Mutations in a minibinder modelled against a DUF2255 family protein

The target was a DUF2255 family protein from Actinoplanes, possibly a single domain of it.

Target sequence: MASLLAYLRDTDTVLIEAGHHRTPIWAVEADGAGYIRSSHGTASAWYRRVSAEGRLSFVTPDGPVPVTVSLVEDDATRDAVDRAYEAKYGDQPRFLPLLVGPPARATTMRVVPVSPAGLVPPADGSR

Starting binder sequence: MLTKKEKLEITNEIFDYLEEKAKRDGIEAGIKLLRELAKIAFKYFGVTDAESDEEVAFMLYKLLQELTDEQLEEVYQKAKNN

The predicted pose of the binder on its target:
Amino acid sequence: MASLLAYLRDTDTVLIEAGHHRTPIWAVEADGAGYIRSSHGTASAWYRRVSAEGRLSFVTPDGPVPVTVSLVEDDATRDAVDRAYEAKYGDQPRFLPLLVGPPARATTMRVVPVSPAGLVPPADGSR
Amino acid sequence: MLTKKEKLEITNEIFDYLEEKAKRDGIEAGIKLLRELAKIAFKYFGVTDAESDEEVAFMLYKLLQELTDEQLEEVYQKAKNN
């Protein structure tokens, strides 16, 4: 989580993969959690794939980072995520409105790394 | 080698050429050029989604800043020559 969160904070444009499609998107950290939005709202093909699958992978220089996604519906979290986008992209006024406008705000999703390490030590076979 | 600021400046020039194309030859011609430039940039990142013109413009603007110097020059020359 911490290394993904640093990556999301420090990287302007991130690439994701879902359903064998690769898409540039914009992500933030807010209050210790990672978030993404669809700048074009729910009509985007990538958003629909990710919503249906509940998962995506970030394509990073150090390899893929698979995450689960869940829709954020409460306004308090959406407001905090608005502020994170404003803080990260506020000096880019040409494009910031696409990240904080109502269509994008409605698509706010929390991303949480899948724990591959918990699956790997299986040699352990127990919980 | 181009700095981050220089890539942003070239990106802005590319979008100025897109705006000039639309003014000179009409909005459809400008959108066609936008899609042609986006196709080049998308190829370099393996981007496969095709979205609305507005979203493609946003994607292109951000991806141009991530291209290598040679890749950005290719897109720049295509924009300039249309």
């Amino acid at each position: 989580m911490a290394s993904l969160l640093a990556y999301l904070r420090d990287t302007d444009t991130v690439l994701i993969e879902a359903g064998h499609h690769r898409t540039p998107i914009w992500a933030v950290e807010a209050d210790g959690a990672g978030y993404i939005r669809s700048s074009h709202g729910t009509a985007s093909a990538w958003y629909r794939r990710v919503s249906a699958e509940g998962r995506l992978s970030f394509v990073t220089p150090d390899g893929p980072v698979p995450v689960t996604v869940s829709l954020v519906e409460d306004d308090a979290t959406r407001d905090a995520v608005d502020r994170a986008y404003e803080a990260k992209y506020g000096d880019q006024p040409r494009f910031l409105p696409l990240l904080v406008g109502p269509p994008a705000r409605a698509t706010t999703m929390r991303v949480v790394p899948v724990s591959p390490a918990g699956l790997v030590p299986p040699a352990d076979g127990s919980r | 080698m181009l700095t981050k600021k220089e890539k942003l400046e070239i990106t802005n020039e590319i979008f100025d050429y897109l705006e000039e194309k639309a003014k000179r030859d009409g909005i459809e011609a400008g959108i066609k050029l936008l899609r042609e430039l986006a196709k080049i940039a998308f190829k370099y990142f393996g981007v496969t989604d095709a979205e609305s013109d507005e979203e493609v413009a946003f994607m292109l603007y951000k991806l141009l800043q991530e291209l290598t110097d040679e890749q950005l020059e290719e897109v720049y020359q295509k924009a300039k020559n249309n």

All structures were computed rather than measured, so every effect on binding described here is a prediction.

The first variant changed binder glutamate 51 to leucine, glutamate 54 to lysine and leucine 63 to alanine. Glu51, in a loop, had rested on target Ser44 and Ala45 and hydrogen-bonded to the latter's backbone, while in helix 3, Glu54 had grazed Leu98 and Leu63 had covered Pro24. The mutations were predicted to destabilize the complex greatly, and the starting design remained the reference. Leu51 only brushed target Thr23, Lys54 brushed His40, and Ala63 reached nothing. Losing both a polar anchor and nonpolar cover probably explained the result.

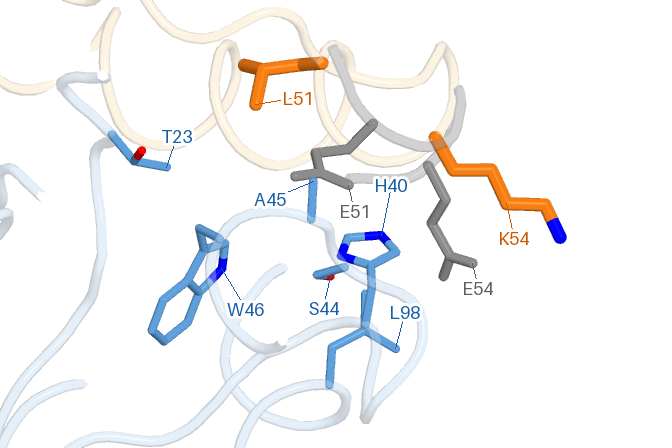
Glutamate 51 to leucine and glutamate 54 to lysine near target Ser44, Ala45 and His40, with old side chains gray, new ones orange and target residues blue. Throughout, dashed lines are the polar contacts of just the one model drawn; the text follows the consensus of the predictions, so the two can differ.

Next came serine 52 to isoleucine, glutamate 55 to arginine and tyrosine 61 to leucine. Ser52 had skimmed target His40, Glu55 had lain against His40 and hydrogen-bonded to Ser44, and Tyr61 had contacted Arg94 and Phe95. A large destabilization was predicted. Ile52 made no lasting contact, Arg55 kept His40 without the hydrogen bond, and Leu61 kept only Arg94. Arginine cannot replace a carboxylate as an acceptor, which may have compounded the loss of the aromatic ring.

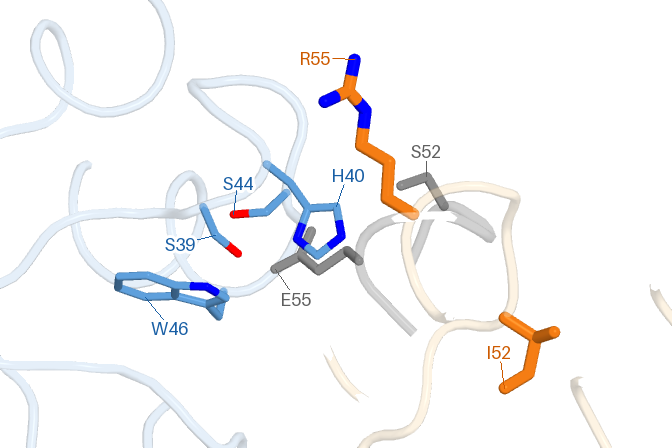
Glutamate 55 to arginine and serine 52 to isoleucine near target His40 and Ser44.

The third variant combined phenylalanine 45 to leucine, glutamate 55 to aspartate and phenylalanine 58 to isoleucine. Phe45, in helix 2, had touched target Leu15, Glu55 had engaged His40 and Ser44, and Phe58 had sat among Trp26, Ser39, Phe95 and Leu98. This set was predicted to destabilize the complex. Leu45 scarcely reached target Leu15, Asp55 lost Ser44, and Ile58 lost Trp26, suggesting that the smaller side chains fell short of their partners.

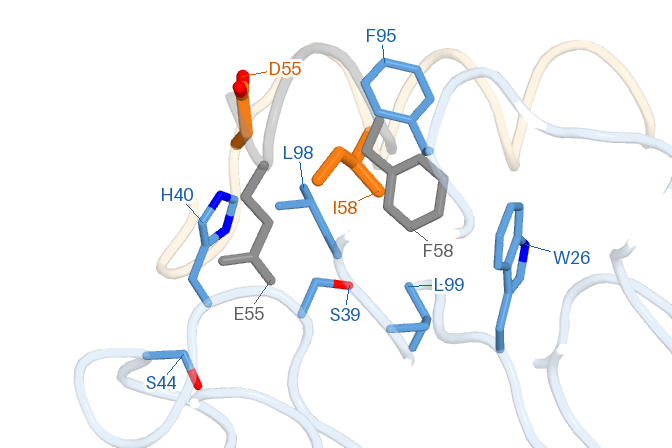
Phenylalanine 58 to isoleucine and glutamate 55 to aspartate near target Trp26, His40, Ser44 and Phe95.

Threonine 48 to serine was then tried with methionine 59 to glutamine and lysine 78 to leucine. Loop residue Thr48 had hydrogen-bonded to target His21 and the Arg22 backbone, Met59 had touched Pro24, and Lys78 lay outside the interface. The variant was predicted to stabilize the complex greatly and became the reference, carrying all three mutations forward. Ser48 kept the backbone pairing and settled against His21, Gln59 stayed on Pro24, and Leu78 made no contact. Helix 1 of the binder gained contacts with target Asp12, Gln92 and Arg94, while binder Asp49 let go of Thr23 and Arg49. The binder may have reseated itself, though no single mutation could be credited.

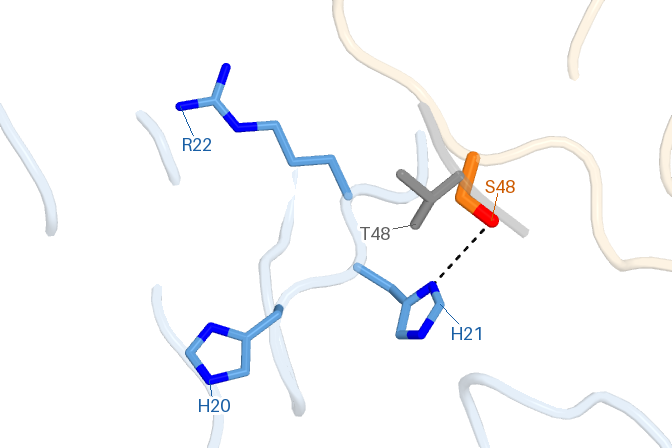
Threonine 48 to serine beside target His21 and Arg22.

The fifth variant introduced aspartate 16 to lysine, glycine 46 to tyrosine and phenylalanine 58 to isoleucine. Asp16, in helix 1, had formed a salt bridge with target Arg94, Gly46 had grazed Arg22, and Phe58 had contacted Trp26, Ser39, His40, Phe95 and Leu99. The complex was predicted to be much less stable. Tyr46 leaned on Arg22, but Lys16 made no contact, binder Asn12 lost its bonds to Arg94, and Ile58 again missed Trp26. A positive charge near the arginine and poorer aromatic packing were plausible causes.

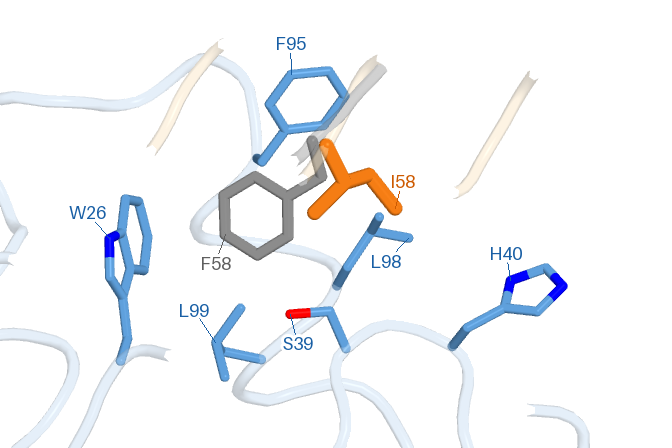
Phenylalanine 58 to isoleucine among target Trp26, Phe95 and Leu99.

Leucine 8 to lysine, glutamine 59 to methionine and lysine 62 to alanine followed. Leu8 had touched target Gln92, Gln59 had touched Pro24, and Lys62 had stretched across Thr13, Pro24, Ile25 and Trp26. Predicted stability was essentially unchanged, so the reference was retained. Lys8 formed salt bridges with target Asp12 and Asp91, Met59 stayed on Pro24, and Ala62 contacted only Thr13. The new charge pairs may have offset the lost packing.

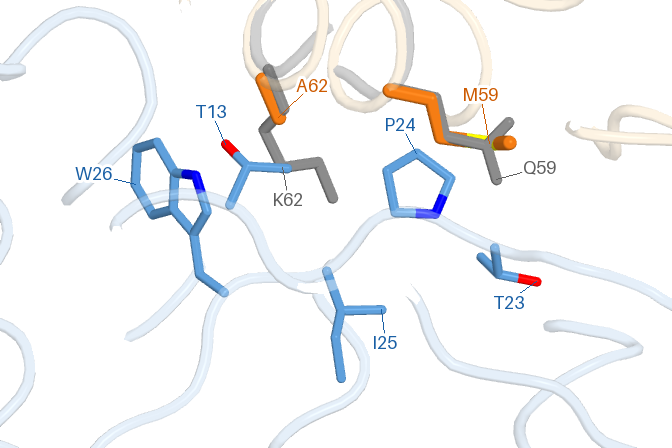
Lysine 62 to alanine and glutamine 59 to methionine near target Thr13, Pro24 and Trp26.

The seventh variant carried leucine 8 to threonine, serine 48 to threonine and tyrosine 61 to phenylalanine. Leu8 had met target Gln92, Ser48 had bonded to His21 and Arg22, and Tyr61 had lain on Gln92, Arg94 and Phe95. Together these were predicted to destabilize the complex. Thr8 and Phe61 both lost steady contact, and Thr48 kept Arg22 but not the hydrogen bond to His21. Binder Asn12 also released Arg94, pointing to a looser hold on that target loop.

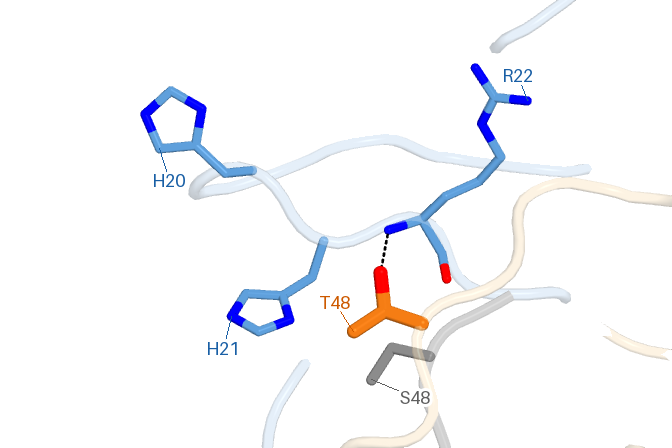
Serine 48 to threonine beside target His21 and Arg22.

Alanine 50 to aspartate was next combined with lysine 62 to methionine and glutamate 73 to aspartate. Neither Ala50 nor Glu73 had touched the target consistently, whereas Lys62 had spanned target Thr13 and Pro24 to Trp26. These mutations were predicted to stabilize the complex, and all three entered the new reference. Asp50, in the loop, hydrogen-bonded to target His21 and formed a salt bridge with Arg49. Met62 covered the same largely nonpolar patch without a charge, and Asp73 remained uninvolved. Either the added charge pair or the better-matched packing could have accounted for the gain.

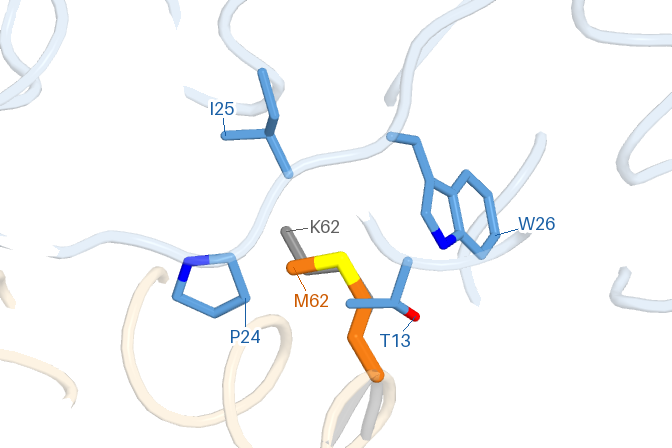
Lysine 62 to methionine against target Thr13, Pro24, Ile25 and Trp26.

The ninth variant changed phenylalanine 15 to glutamine, glutamate 51 to arginine and tyrosine 61 to aspartate. Phe15 had rested on target Arg94 and Phe95, Glu51 had bonded to the backbone of Ala45 and Trp46, and Tyr61 had contacted Trp26, Gln92, Arg94 and Phe95. The prediction was a severe destabilization. Gln15 kept its partners, but Asp61 retained only Phe95, and Arg51 merely grazed Arg22 and Thr23. Glutamate probably suited the exposed backbone amides at the start of that target helix, as arginine could not.

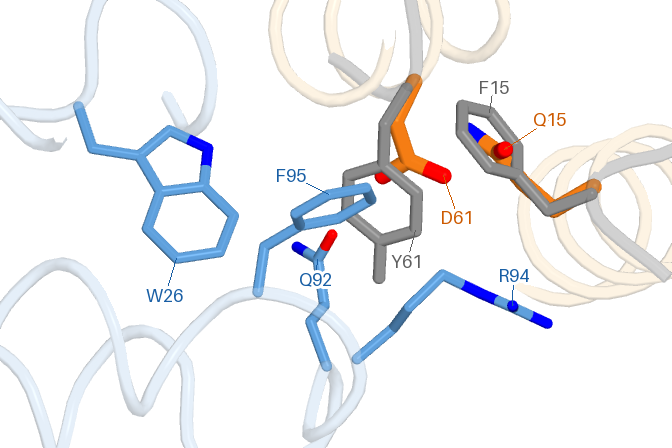
Tyrosine 61 to aspartate and phenylalanine 15 to glutamine near target Trp26, Arg94 and Phe95.

Another variant joined phenylalanine 15 to tyrosine, glycine 46 to leucine and tyrosine 61 to leucine. Phe15 and Tyr61 had shared target Arg94 and Phe95, Tyr61 had also hydrogen-bonded to Gln92, and Gly46 had skimmed Arg22. The complex was predicted to lose stability. Tyr15 preserved its contacts, but Leu61 lost Gln92, and although Leu46 reached Arg22, binder Phe45 lost its backbone bond there. Replacing the flexible glycine may have strained the loop.

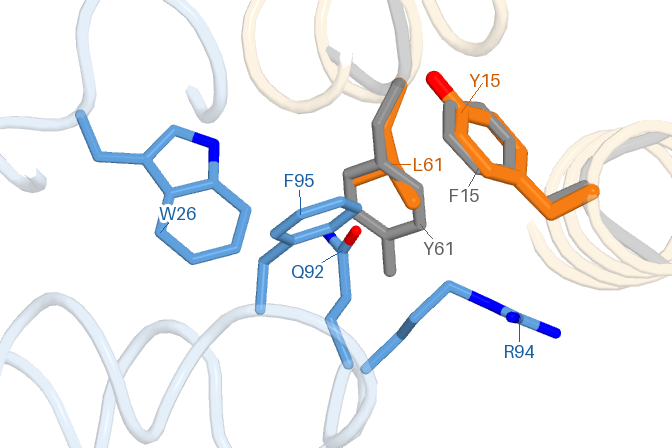
Tyrosine 61 to leucine and phenylalanine 15 to tyrosine near target Gln92, Arg94 and Phe95.

The eleventh variant comprised phenylalanine 15 to valine, valine 47 to tyrosine and glutamate 66 to aspartate. Phe15 had covered target Arg94 and Phe95, Val47 had sat on Pro24, and Glu66 had hydrogen-bonded to Thr13. Destabilization was predicted. Val15 kept only Arg94, Asp66 hardly reached Thr13, and Tyr47 left the target. Binder Phe45 and Ser48 lost their bonds to Arg22, suggesting that the bulky ring displaced the loop.

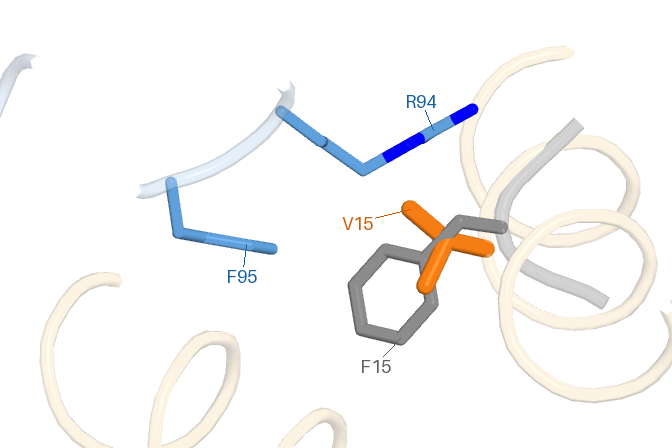
Phenylalanine 15 to valine beside target Arg94 and Phe95.

Asparagine 12 to aspartate, phenylalanine 15 to tyrosine and methionine 62 to isoleucine came next. Asn12 had hydrogen-bonded to target Arg94, Phe15 had touched Arg94 and Phe95, and Met62 had spanned Thr13 and Pro24 to Trp26. The variant was predicted to leave stability about the same and was not adopted. The binder's new Asp12 formed a salt bridge with Arg94, while Tyr15 and Ile62 reproduced the old contacts. The tolerance of Tyr15 here implicated positions 46 or 61 in the tenth variant.

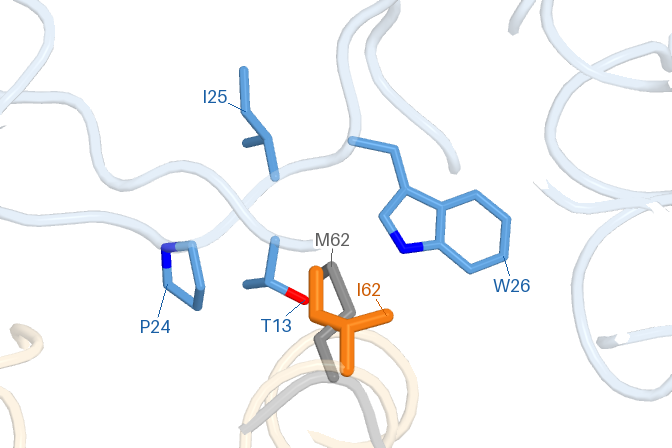
Methionine 62 to isoleucine against target Thr13, Pro24, Ile25 and Trp26.

The thirteenth variant made leucine 8 to phenylalanine, glutamate 55 to leucine and phenylalanine 58 to glutamate. Leu8 had touched target Gln92, Glu55 had hydrogen-bonded to His40, Ser44 and Trp46, and Phe58 had nestled among Trp26, Ser39, Phe95 and Leu99. This was predicted to destabilize the complex. Phe8 kept Gln92, Leu55 merely rested on Ser44, and Glu58 bonded to Ser39 and His40 but abandoned Trp26 and Leu99. Exchanging polar and nonpolar character probably mismatched both sites.

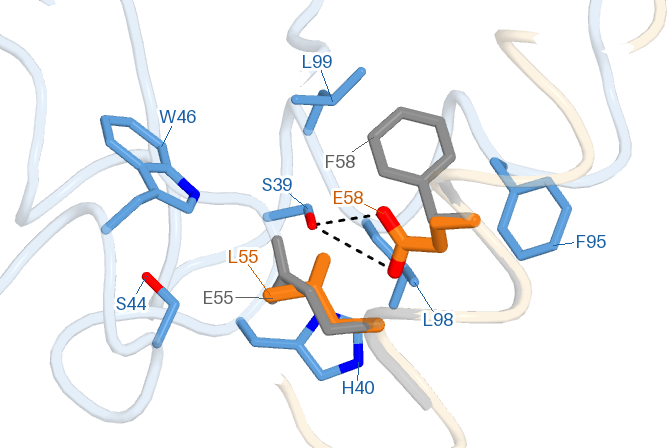
Phenylalanine 58 to glutamate and glutamate 55 to leucine near target Ser39, His40, Ser44 and Phe95.

Phenylalanine 15 to valine and glutamate 66 to aspartate then reappeared with aspartate 16 to glycine. The original residues had respectively covered target Arg94 and Phe95, bonded to Thr13, and paired with Arg94. No appreciable change in stability was predicted, and the reference stood. Val15 lost Phe95, Asp66 only grazed Thr13, and Gly16 made no contact. These interactions thus seemed dispensable, leaving Tyr47 the likely cause of the eleventh variant's decline.

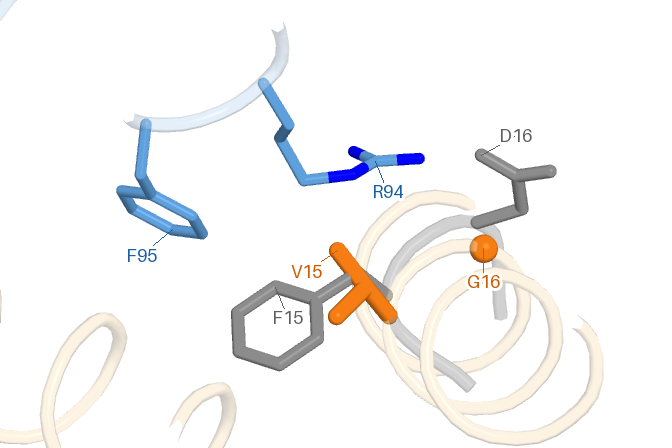
Phenylalanine 15 to valine and aspartate 16 to glycine near target Arg94 and Phe95.

The fifteenth variant tested leucine 8 to lysine, glycine 30 to alanine and glutamine 59 to methionine. Leu8 had met target Gln92, Gly30 lay away from the interface, and Gln59 had touched Pro24. The complex was predicted to be about as stable as the reference, which was kept. Lys8 added a salt bridge with target Asp91, Ala30 touched nothing, and Met59 held Pro24. An exposed charge pair may have gained little over contact with water.

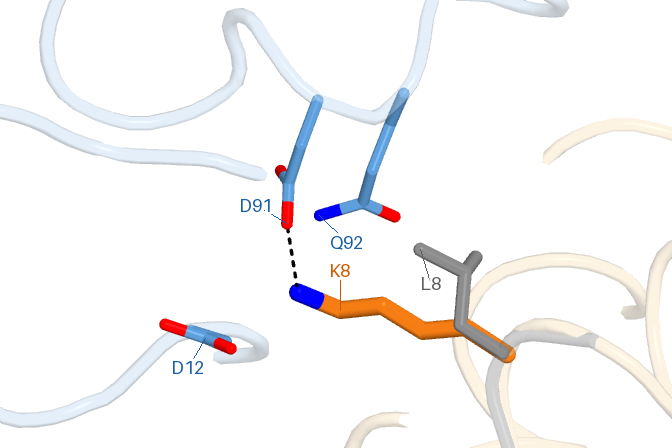
Leucine 8 to lysine near target Asp12, Asp91 and Gln92.

The sixteenth variant changed valine 47 to aspartate, leucine 63 to tyrosine and glutamine 65 to aspartate. Val47 and Leu63 had both rested on target Pro24, and Gln65 had hydrogen-bonded to Gln92. The mutations were predicted to destabilize the complex greatly. Tyr63 reached target Leu15 as well as Pro24, but Asp47 left the proline, and the loop's backbone pairing with Arg22 broke. Asp65 lay near target Asp12, so charge repulsion probably added to the disruption.

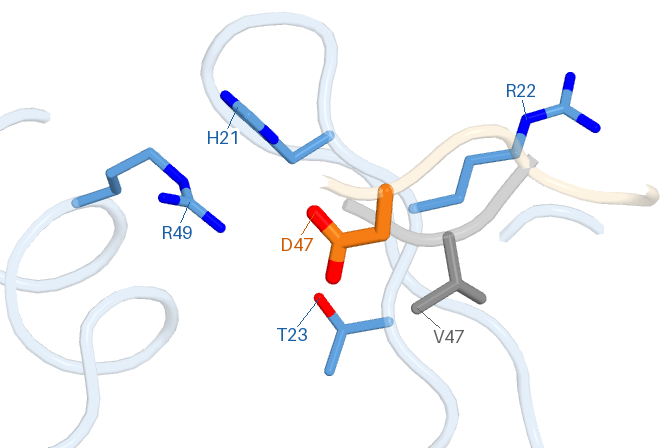
Valine 47 to aspartate near target His21, Arg22 and Thr23, with the old binder laid onto the new pose.

The best design overall was therefore the eighth variant, which differed from the start by Ser48, Asp50, Gln59, Met62, Asp73 and Leu78. It was predicted to form a much more stable complex, and its interface was modelled with confidence.

Final binder sequence: MLTKKEKLEITNEIFDYLEEKAKRDGIEAGIKLLRELAKIAFKYFGVSDDESDEEVAFQLYMLLQELTDEQLDEVYQLAKNN

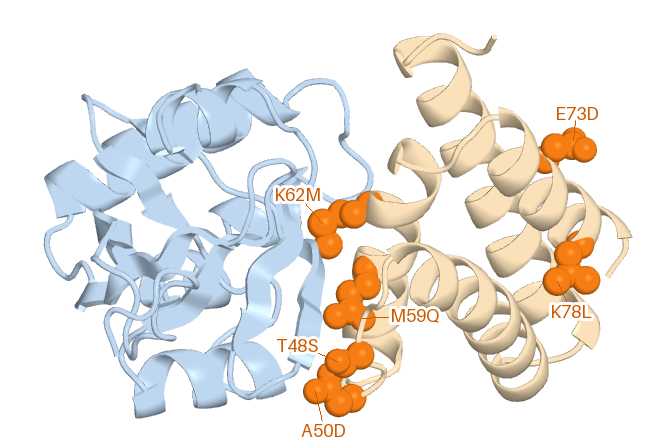
The final complex, with the target pale blue, the binder pale orange and side chains differing from the start as orange spheres.

Although mutations were always made in groups, the predictions favored a consistent pattern. The target strand from His21 to Trp26 was best met by a binder loop with Gly46, a compact nonpolar Val47 on Pro24, Ser48 paired with the Arg22 backbone, and Asp50 near His21 and Arg49. Glutamates at binder positions 51 and 55 supplied acceptors for target His40 and Ser44 to Trp46. Aromatic Phe58 and Tyr61 suited the surface around target Trp26 and Phe95, with the tyrosine also bonding to Gln92, and methionine or isoleucine at 62 and leucine at 63 covered Pro24. Binder positions 8, 12, 15, 16, 59 and 66 accepted some substitutions. The predictions disfavored bulk or charge at 47, replacement of either anchoring glutamate or either central aromatic residue, and probably like charges near target Arg94 or Asp12.